Researcher: The target is LptE from Halocynthiibacter, a lipoprotein involved in lipopolysaccharide assembly. The site spans a loop, a strand and helical stretches, and the binder is an antibody Fv.

The target sequence, possibly one domain of the protein, is MSSYSRRYLLGLPVVGLLAACGFTPVYGPEGNAEALRGTIEVKAPTNTNSYNFVKHFEERMGVGAGARYSLNYSISTKTDGVAITQSQETTRYNVIGEATYTLTEIGTGKKLASGKVQSFTSYGSTDFVISTRTSRDDAYRRLMVILADDIIDQLLANPEITAP

The starting design is VH: EVQLVESGGGLVQPGGSLRLSCAASGFTFSDYWMSWVRQAPGKGLEWVANIMSYGGYTYYLDSLKGRFTISRDNAKNSLYLQMNSLRAEDTAVYYCAREDDYTGYALDPWGQGTLVTVSS VL: DIQMTQSPSSLSASVGDRVTITCRASQGIFIKLAWYQQKPGKAPKLLLYAASNLQSGVPSRFSGSGSGTDFTLTISSLQPEDFATYYCQQFNSTPYTFGQGTKVEIK

Modelled complex:
């Protein structure tokens, strides 16, 4: 304590301290992610799509054991053909996804955030049935990752949950 | 070819227990959520339960919760339904069905069904 | 729980007739609905998934439409093999409930 005396502080940073009066750092996405990690309990999945969504959400945000917040969500998907040959065979598909969500504080029931995210992925069909099914399965999985990431990004940007 | 074959049905007294099995072949069983569906004689279809591909989540028709237990053994490609405290209204053909994985909006295929009769 | 109401409960029709069966959900389910055909003593067979997508191997005379709460199965020209009972099923939330069924009989 005495070796770290007030002389060190008195000498130079008066102008720096005045600049610091307005500097309360804007908490960046990485800092917000760390502060929220482990604080959110996600609704249990009921099918493969919601399972892949929850898996990725928990990989980024941690498992909410003893969490302060509860995330409810609903996932909807649709597959559309988007390229057709002269023989009327579809050669490309879009997988379109939408997820709605509500974040509530556990204990109070206060709604802190809600929103909707939408995205798509694509896959191509081939002459090989196994290759087409594998590509379709991958497109759905990638879509769940995108939807989960989009919700996380909205949560991290929301001042209602990132401010103390 | 994708196949589901149920077994273990039969006649049982009220209050008794029965375990149904469903043997899967022709697909990667561990990739799919699976369902049980039942149909009482002359009646419509009734969804009973489903189970996650690796068994961690199960869901039941509320009236059956606590009496019926869905389980799976992925090493044996098998789905099970343990039925306890059976009642006359549980008399039905029981089907296993694979949930359509990525659309998630269908059951396909179905097994042929196994009859459970609960009678004195 | 989501209630699924099919209409009609039964109908009589002739070969070649256009048949329409409706299914109504008690709340919005988007397109999370399947249609099945069941013949006596047989397991149900998938006809349509995601409300309107025709399952592989199903004849093109079968079609589906709808989104939200109101859904329709149409058979454009009834064939002898189409006399069966038809069911809808919702996949919006567990329990994944069925409609009560529609029996299509020969007139």
């Amino acid at each position: 304590m005495s070796s770290y005396s007030r002389r060190y502080l008195l000498g130079l940073p008066v102008v720096g301290l005045l600049a610091a009066c307005g500097f309360t750092p804007v908490y960046g996405p990485e800092g917000n992610a760390e502060a929220l990690r482990g604080t959110i309990e996600v609704k249990a999945p009921t099918n493969t799509n919601s399972y892949n969504f929850v898996k990725h959400f928990e990989e980024r945000m941690g498992v909410g054991a003893g969490a302060r917040y509860s995330l409810n969500y609903s996932i909807s998907t649709k597959t559309d053909g988007v390229a057709i040959t002269q023989s009327q065979e579809t050669t490309r598909y879009n997988v379109i996804g939408e997820a709605t969500y509500t974040l509530t504080e556990i204990g109070t029931g206060k709604k802190l955030a809600s929103g909707k995210v939408q995205s798509f992925t694509s896959y191509g069909s081939t002459d090989f049935v196994i290759s087409t099914r594998t590509s379709r399965d991958d497109a759905y999985r990638r879509l769940m990752v995108i939807l989960a990431d989009d919700i996380i990004d909205q949560l991290l940007a929301n001042p209602e949950i990132t401010a103390p | 070819e994708v196949q589901l074959v149920e077994s273990g049905g039969g006649l049982v007294q009220p209050g008794g227990s029965l375990r149904l099995s469903c043997a899967a072949s022709g697909f990667t069983f561990s990739d799919y959520w699976m369902s049980w569906v039942r149909q009482a004689p002359g009646k419509g279809l009734e969804w009973v339960a489903n189970i996650m591909s690796y068994g961690g989540y199960t869901y039941y028709l509320d009236s059956l919760k606590g009496r019926f237990t869905i389980s799976r053994d992925n090493a044996k490609n098998s789905l099970y339904l343990q039925m306890n405290s059976l009642r006359a209204e549980d008399t039905a053909v029981y089907y296993c069905a694979r949930e359509d994985d990525y659309t998630g909006y269908a059951l396909d295929p179905w097994g042929q069904g196994t009859l459970v009769t609960v009678s004195s | 729980d989501i209630q699924m109401t099919q209409s009609p409960s039964s109908l009589s029709a002739s070969v070649g007739d256009r048949v329409t069966i409706t299914c109504r959900a008690s709340q919005g389910i988007f397109i999370k609905l399947a249609w099945y055909q069941q013949k006596p003593g047989k397991a149900p067979k998938l006809l349509l998934y995601a409300a309107s997508n025709l399952q592989s191997g199903v004849p093109s005379r079968f079609s589906g439409s709808g989104s939200g709460t109101d859904f329709t199965l149409t058979i454009s020209s009834l064939q002898p093999e189409d006399f069966a009972t038809y069911y809808c099923q919702q996949f919006n939330s567990t329990p994944y409930t069925f409609g009560q069924g529609t029996k299509v009989e020969i007139k």

Modeller: Every structure and binding outcome here is computed from a modelled interface, not measured. Numbering is sequential along each chain. Binder residues carry VH or VL, and the others are the target's. The loop runs from Ala44 to Asn47 and the strand from Ser74 to Lys78, while the helices present residues including Thr48, Asn49, Tyr51, Asp137 and Tyr140. Each round modifies the working design, the best so far.

Researcher: The first round puts alanine in place of VH Tyr57, arginine in place of VH Tyr105 and leucine in place of VL Thr94. What does that do to binding?

Modeller: It sharply impairs predicted binding. In the starting design, VH Tyr57 rests against Ala44 and Pro45, VH Tyr105 hydrogen-bonds to Thr77, and VL Thr94 grazes Thr46. The variant has no reliable docking, and the blame cannot be divided among the substitutions.

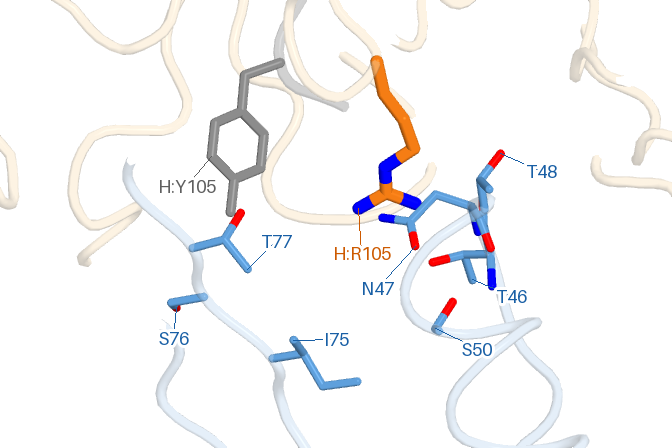
Arginine in place of VH Tyr105, laid onto the earlier pose near Ile75, Ser76 and Thr77, with the old side chain gray, the new one orange and target residues blue. Dashes in these pictures mark polar contacts in a single prediction; some don't hold up in repeat predictions, and the text doesn't count them.

Researcher: Can I order tryptophan in place of VH Tyr102, serine in place of VH Tyr105 and methionine in place of VL Tyr96 without losing binding?

Modeller: No, predicted binding drops steeply. VH Tyr102, in CDR-H3, lies against Thr48, Asp137 and Tyr140, and its backbone bonds to Asn49. VL Tyr96 hydrogen-bonds to the Thr46 backbone. Methionine has no hydroxyl, tryptophan needs more room, and serine may fall short of Thr77, but no dependable pose emerges to show which matters.

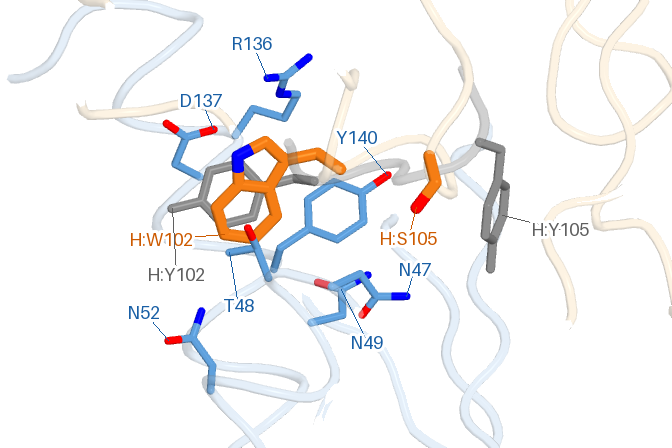
Tryptophan in place of VH Tyr102 and serine in place of VH Tyr105, with Thr48, Asn49, Asp137 and Tyr140.

Researcher: Could arginine in place of VH Tyr57, serine in place of VH Asp101 and leucine in place of VL Ile31 weaken the interaction?

Modeller: Yes, the prediction is much weaker, with the placement uncertain. VH Asp101 only brushes Thr48, while VL Ile31 leans on Lys78. A flexible, charged arginine may suit the nonpolar Ala44 and Pro45 poorly, though this round cannot single it out.

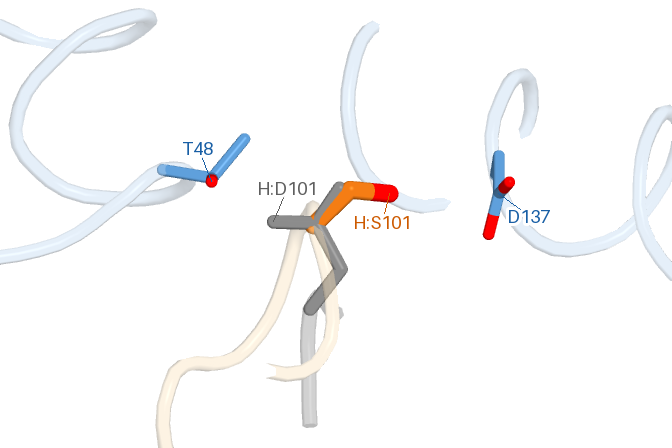
Serine in place of VH Asp101, with Thr48 and Asp137.

Researcher: What does threonine in place of VH Tyr57 do alone?

Modeller: It badly impairs modelled binding and leaves no settled pose. Aromatic rings stack well on proline, so I infer that this CDR-H2 position needs a broad face over Pro45, which threonine, like alanine and arginine, lacks.

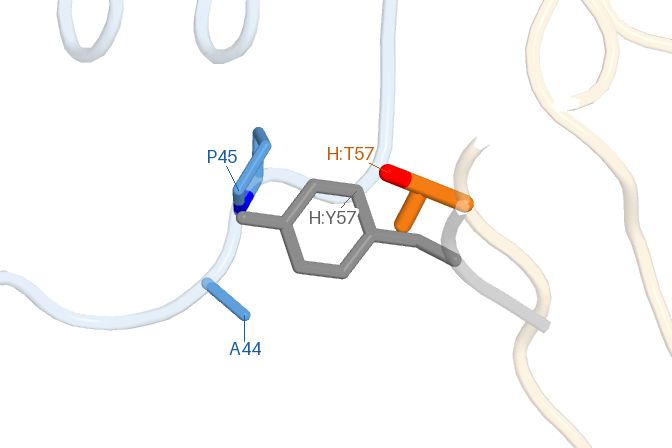
Threonine in place of VH Tyr57, with Ala44 and Pro45.

Researcher: Is arginine in place of VL Lys32 safe to order?

Modeller: No, binding is expected to fall a long way. This CDR-L1 lysine lies along Ser76 and hydrogen-bonds to both it and the Ile75 backbone. Arginine keeps the charge but finds no convincing fit, perhaps because its wide, flat tip cannot reproduce that geometry.

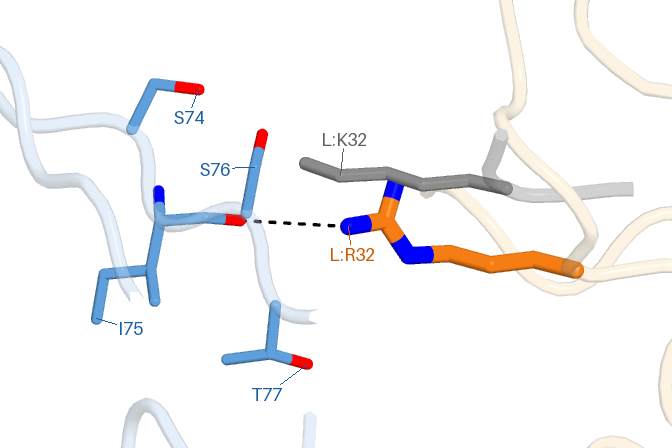
Arginine in place of VL Lys32, beside Ser74 to Thr77.

Researcher: Could leucine in place of VL Lys32 weaken things?

Modeller: Yes, greatly in the prediction, and the docking is unresolved. Leucine's side chain cannot donate hydrogen bonds to Ile75 or Ser76. Together with arginine, this suggests that the strand wants a slim, long donor.

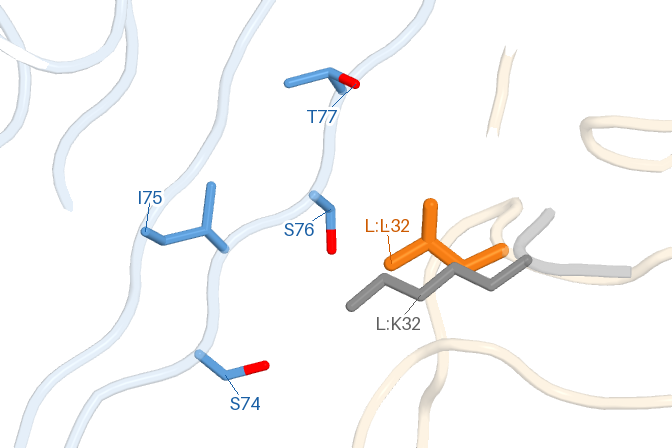
Leucine in place of VL Lys32, beside Ser74 to Thr77.

Researcher: Explain the effect of glutamate in place of both VH Asp31 and VH Asp101, with phenylalanine in place of VH Tyr105.

Modeller: Computed binding is far poorer, without a trustworthy pose. VH Asp31 has no steady contact to lose, and VH Asp101 hardly reaches Thr48. Phenylalanine lacks the hydroxyl for bonding to Thr77, a plausible cause, although the longer acids could contribute.

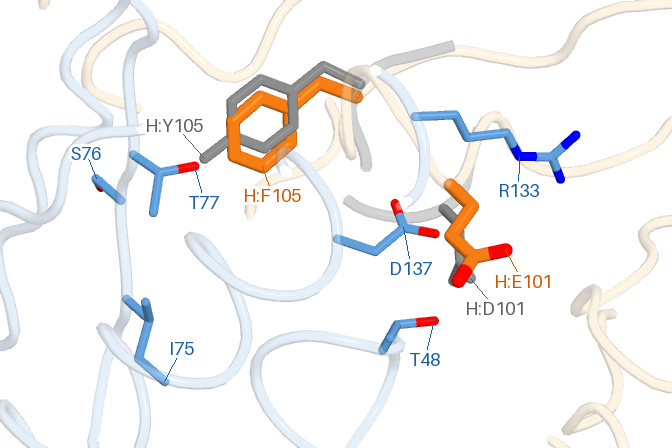
Glutamate in place of VH Asp101 and phenylalanine in place of VH Tyr105, with Thr48, Thr77 and Asp137.

Researcher: Can I order just alanine in place of VH Tyr105?

Modeller: No, predicted binding falls heavily, and the Fv has no clear placement. This CDR-H3 tyrosine bonds to both the backbone and side chain of Thr77. A hydroxyl held out on a rigid ring seems to be what counts, and arginine, serine, phenylalanine and alanine all lack that combination.

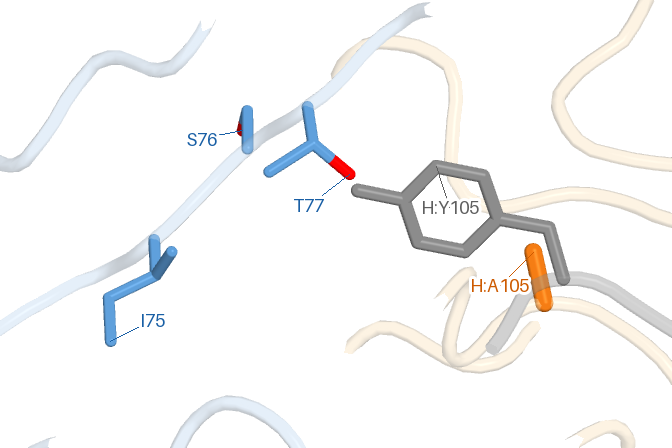
Alanine in place of VH Tyr105, with Ile75, Ser76 and Thr77.

Researcher: Could aspartate in place of VH Tyr59, alanine in place of VH Tyr105 and serine in place of VL Tyr96 weaken binding?

Modeller: Yes, severely in the model, which settles on no arrangement. VH Tyr59 covers Pro45 and Thr46 and bonds to the Pro45 backbone, next to where VL Tyr96 holds Thr46. Short replacements may not reach the loop, but the alanine is damaging by itself, so we learn little about the others. The starting design remains the working design.

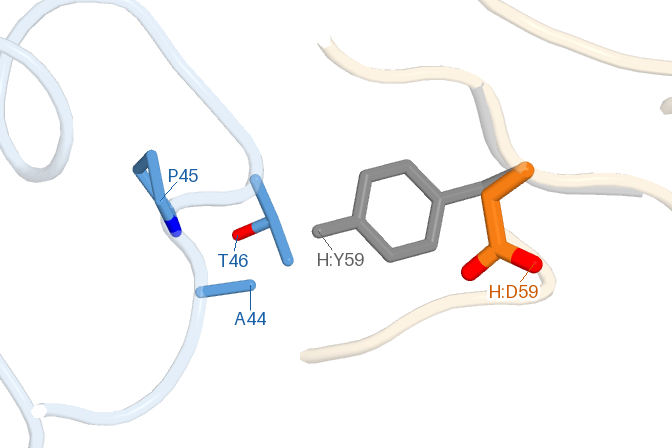
Aspartate in place of VH Tyr59, laid onto the earlier pose with Ala44, Pro45 and Thr46.

Researcher: What happens with leucine in place of VH Tyr32, phenylalanine in place of VH Trp33 and glycine in place of VH Asp101?

Modeller: Predicted binding improves, and all three enter the working design. In CDR-H1, the phenylalanine sits against Thr46 and Asn47 as tryptophan did, while the leucine skims Thr48 where tyrosine skimmed Arg133. The glycine lightly meets Asn49 as well as Thr48. These small shifts do not explain the gain. Less bulk, or removing an acid near Asp137, might help, but no substitution is isolated.

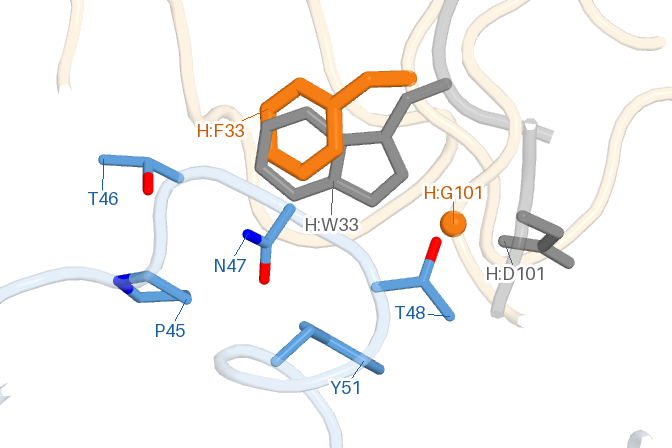
Phenylalanine in place of VH Trp33 and glycine in place of VH Asp101, with Thr46, Asn47 and Thr48.

Researcher: Can I add alanine in place of VH Phe33, phenylalanine in place of VH Tyr54 and glutamine in place of VL Phe30 without losing binding?

Modeller: No, modelled binding drops far below the working design's. The alanine gives up packing on Thr46 and Asn47, though its backbone bonds to Thr48, and VH Met52 and VH Glu99 pick up loop contacts. VH Phe54 presses on Tyr51, which the tyrosine only grazed. The glutamine merely brushes Ser74 and Ser76, losing the ring's packing on Ser76, and VL Lys32 loses its bond to Ser76. Apparently the new contacts do not repay those losses.

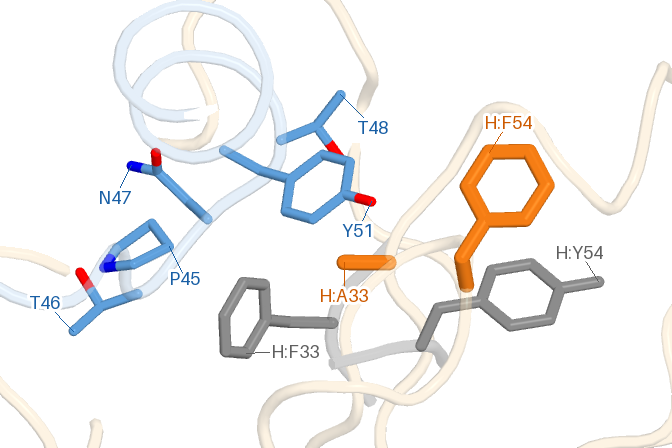
Alanine in place of VH Phe33 and phenylalanine in place of VH Tyr54, with Thr46, Asn47, Thr48 and Tyr51.

Researcher: Could lysine in place of VH Tyr59, proline in place of VL Ile31 and valine in place of VL Tyr96 weaken the interaction?

Modeller: Yes, the predicted loss is large, with no credible docking. The tyrosines that bond to the backbone of Pro45 and Thr46 go together, and proline may bend CDR-L1 where isoleucine meets Lys78. Any of these could be responsible.

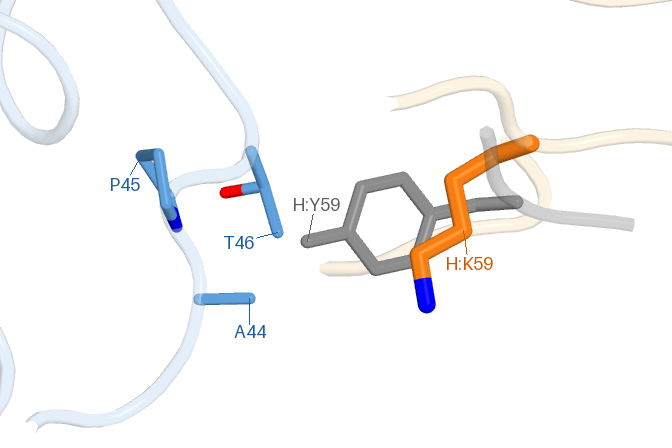
Lysine in place of VH Tyr59, with Ala44, Pro45 and Thr46.

Researcher: What is the effect of leucine in place of VH Tyr57, histidine in place of VL Phe30 and valine in place of VL Ile31?

Modeller: They strongly impair computed binding and leave the pose in doubt. VH Tyr57 now touches Tyr51 as well as Ala44 and Pro45, and leucine has no flat ring to span them. Histidine is more polar against Ser76, and valine offers Lys78 less surface. Their separate costs are unknown.

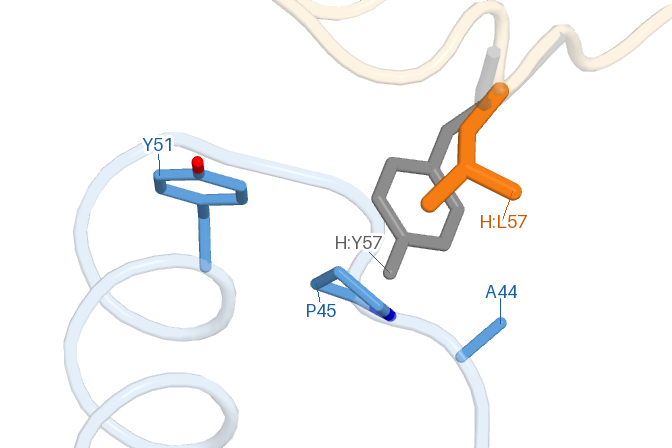
Leucine in place of VH Tyr57, laid onto the earlier pose with Ala44, Pro45 and Tyr51.

Researcher: Can I order glutamine in place of VH Asn50 without worrying?

Modeller: Yes, binding is predicted to improve, and this joins the working design. The CDR-H2 asparagine scarcely reaches Thr46, whereas glutamine hydrogen-bonds to its backbone, presumably thanks to the extra methylene. VH Glu99 also gains packing on Asn47 and bonds to the backbone and side chain of Thr48, so part of the benefit may be indirect.

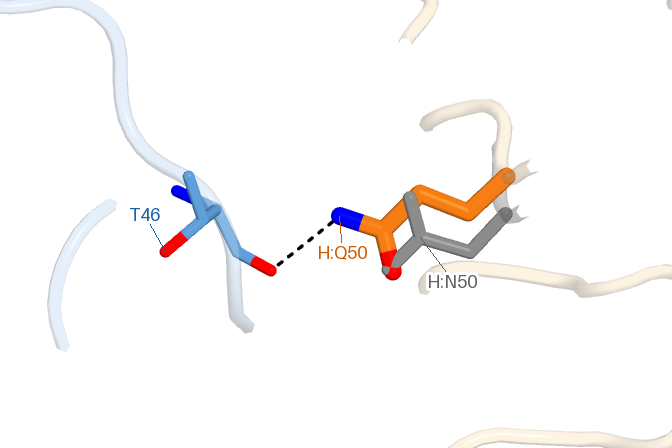
Glutamine in place of VH Asn50, with Thr46.

Researcher: Could tyrosine in place of VH Phe33 weaken it?

Modeller: Yes, by a wide margin in the prediction, and no stable placement appears. The phenylalanine fits against Thr46 and Asn47. Since the larger tryptophan docks there in the starting design, size alone is an unlikely cause. The hydroxyl may point somewhere it lacks room or a partner.

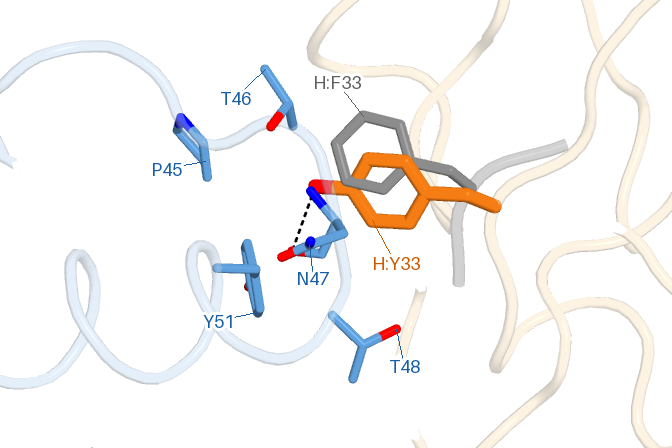
Tyrosine in place of VH Phe33, with Thr46, Asn47 and Tyr51.

Researcher: What does valine in place of VH Met52 do?

Modeller: It greatly reduces expected binding. The CDR-H2 methionine reaches Tyr51, while the short, branched valine only skims Pro45. VH Phe33 gains contact with Tyr51 and VH Tyr59 with Ala44, but these apparently cannot replace a long side chain against that ring.

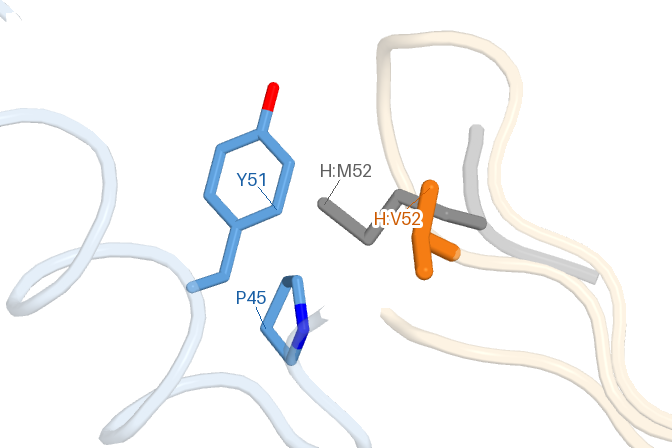
Valine in place of VH Met52, with Pro45 and Tyr51.

Researcher: Which design is best overall?

Modeller: The one carrying VH Leu32, VH Phe33, VH Gln50 and VH Gly101, with VL unchanged. Its predicted binding is far better than the start's, and confidence in its interface is moderate.

Its sequence is VH: EVQLVESGGGLVQPGGSLRLSCAASGFTFSDLFMSWVRQAPGKGLEWVAQIMSYGGYTYYLDSLKGRFTISRDNAKNSLYLQMNSLRAEDTAVYYCAREDGYTGYALDPWGQGTLVTVSS VL: DIQMTQSPSSLSASVGDRVTITCRASQGIFIKLAWYQQKPGKAPKLLLYAASNLQSGVPSRFSGSGSGTDFTLTISSLQPEDFATYYCQQFNSTPYTFGQGTKVEIK

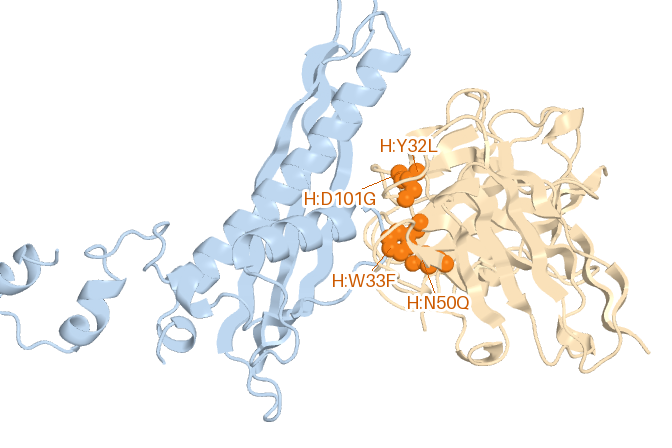
The final complex, with the target pale blue, the binder pale orange and side chains that differ from the start as orange spheres.

Researcher: So what does this target want from a binder?

Modeller: The predictions favor aromatic cover and well-placed hydrogen bonds along the loop: VH Tyr57 over Pro45, VH Phe33 against Thr46 and Asn47, and VH Gln50 reaching the Thr46 backbone. At the strand they favor the slender donor VL Lys32 and the long-reaching hydroxyl of VH Tyr105. Among the helices, VH Met52 supplies a long nonpolar chain for Tyr51, and VH Glu99 bonds to Thr48.

Other contacts look worth keeping, though none is tested alone: VH Tyr59 and VL Tyr96 on the loop, VL Phe30 and VL Ile31 on the strand, and VH Tyr102 against Asp137 and Tyr140, now also bonding to Arg141.

The predictions argue against shortening VH Met52, VH Tyr57 or VH Tyr105, and against assuming that a similar residue will do, as with arginine in place of VL Lys32 or tyrosine in place of VH Phe33. They favor adjusting residues that almost reach the target while preserving the established contacts.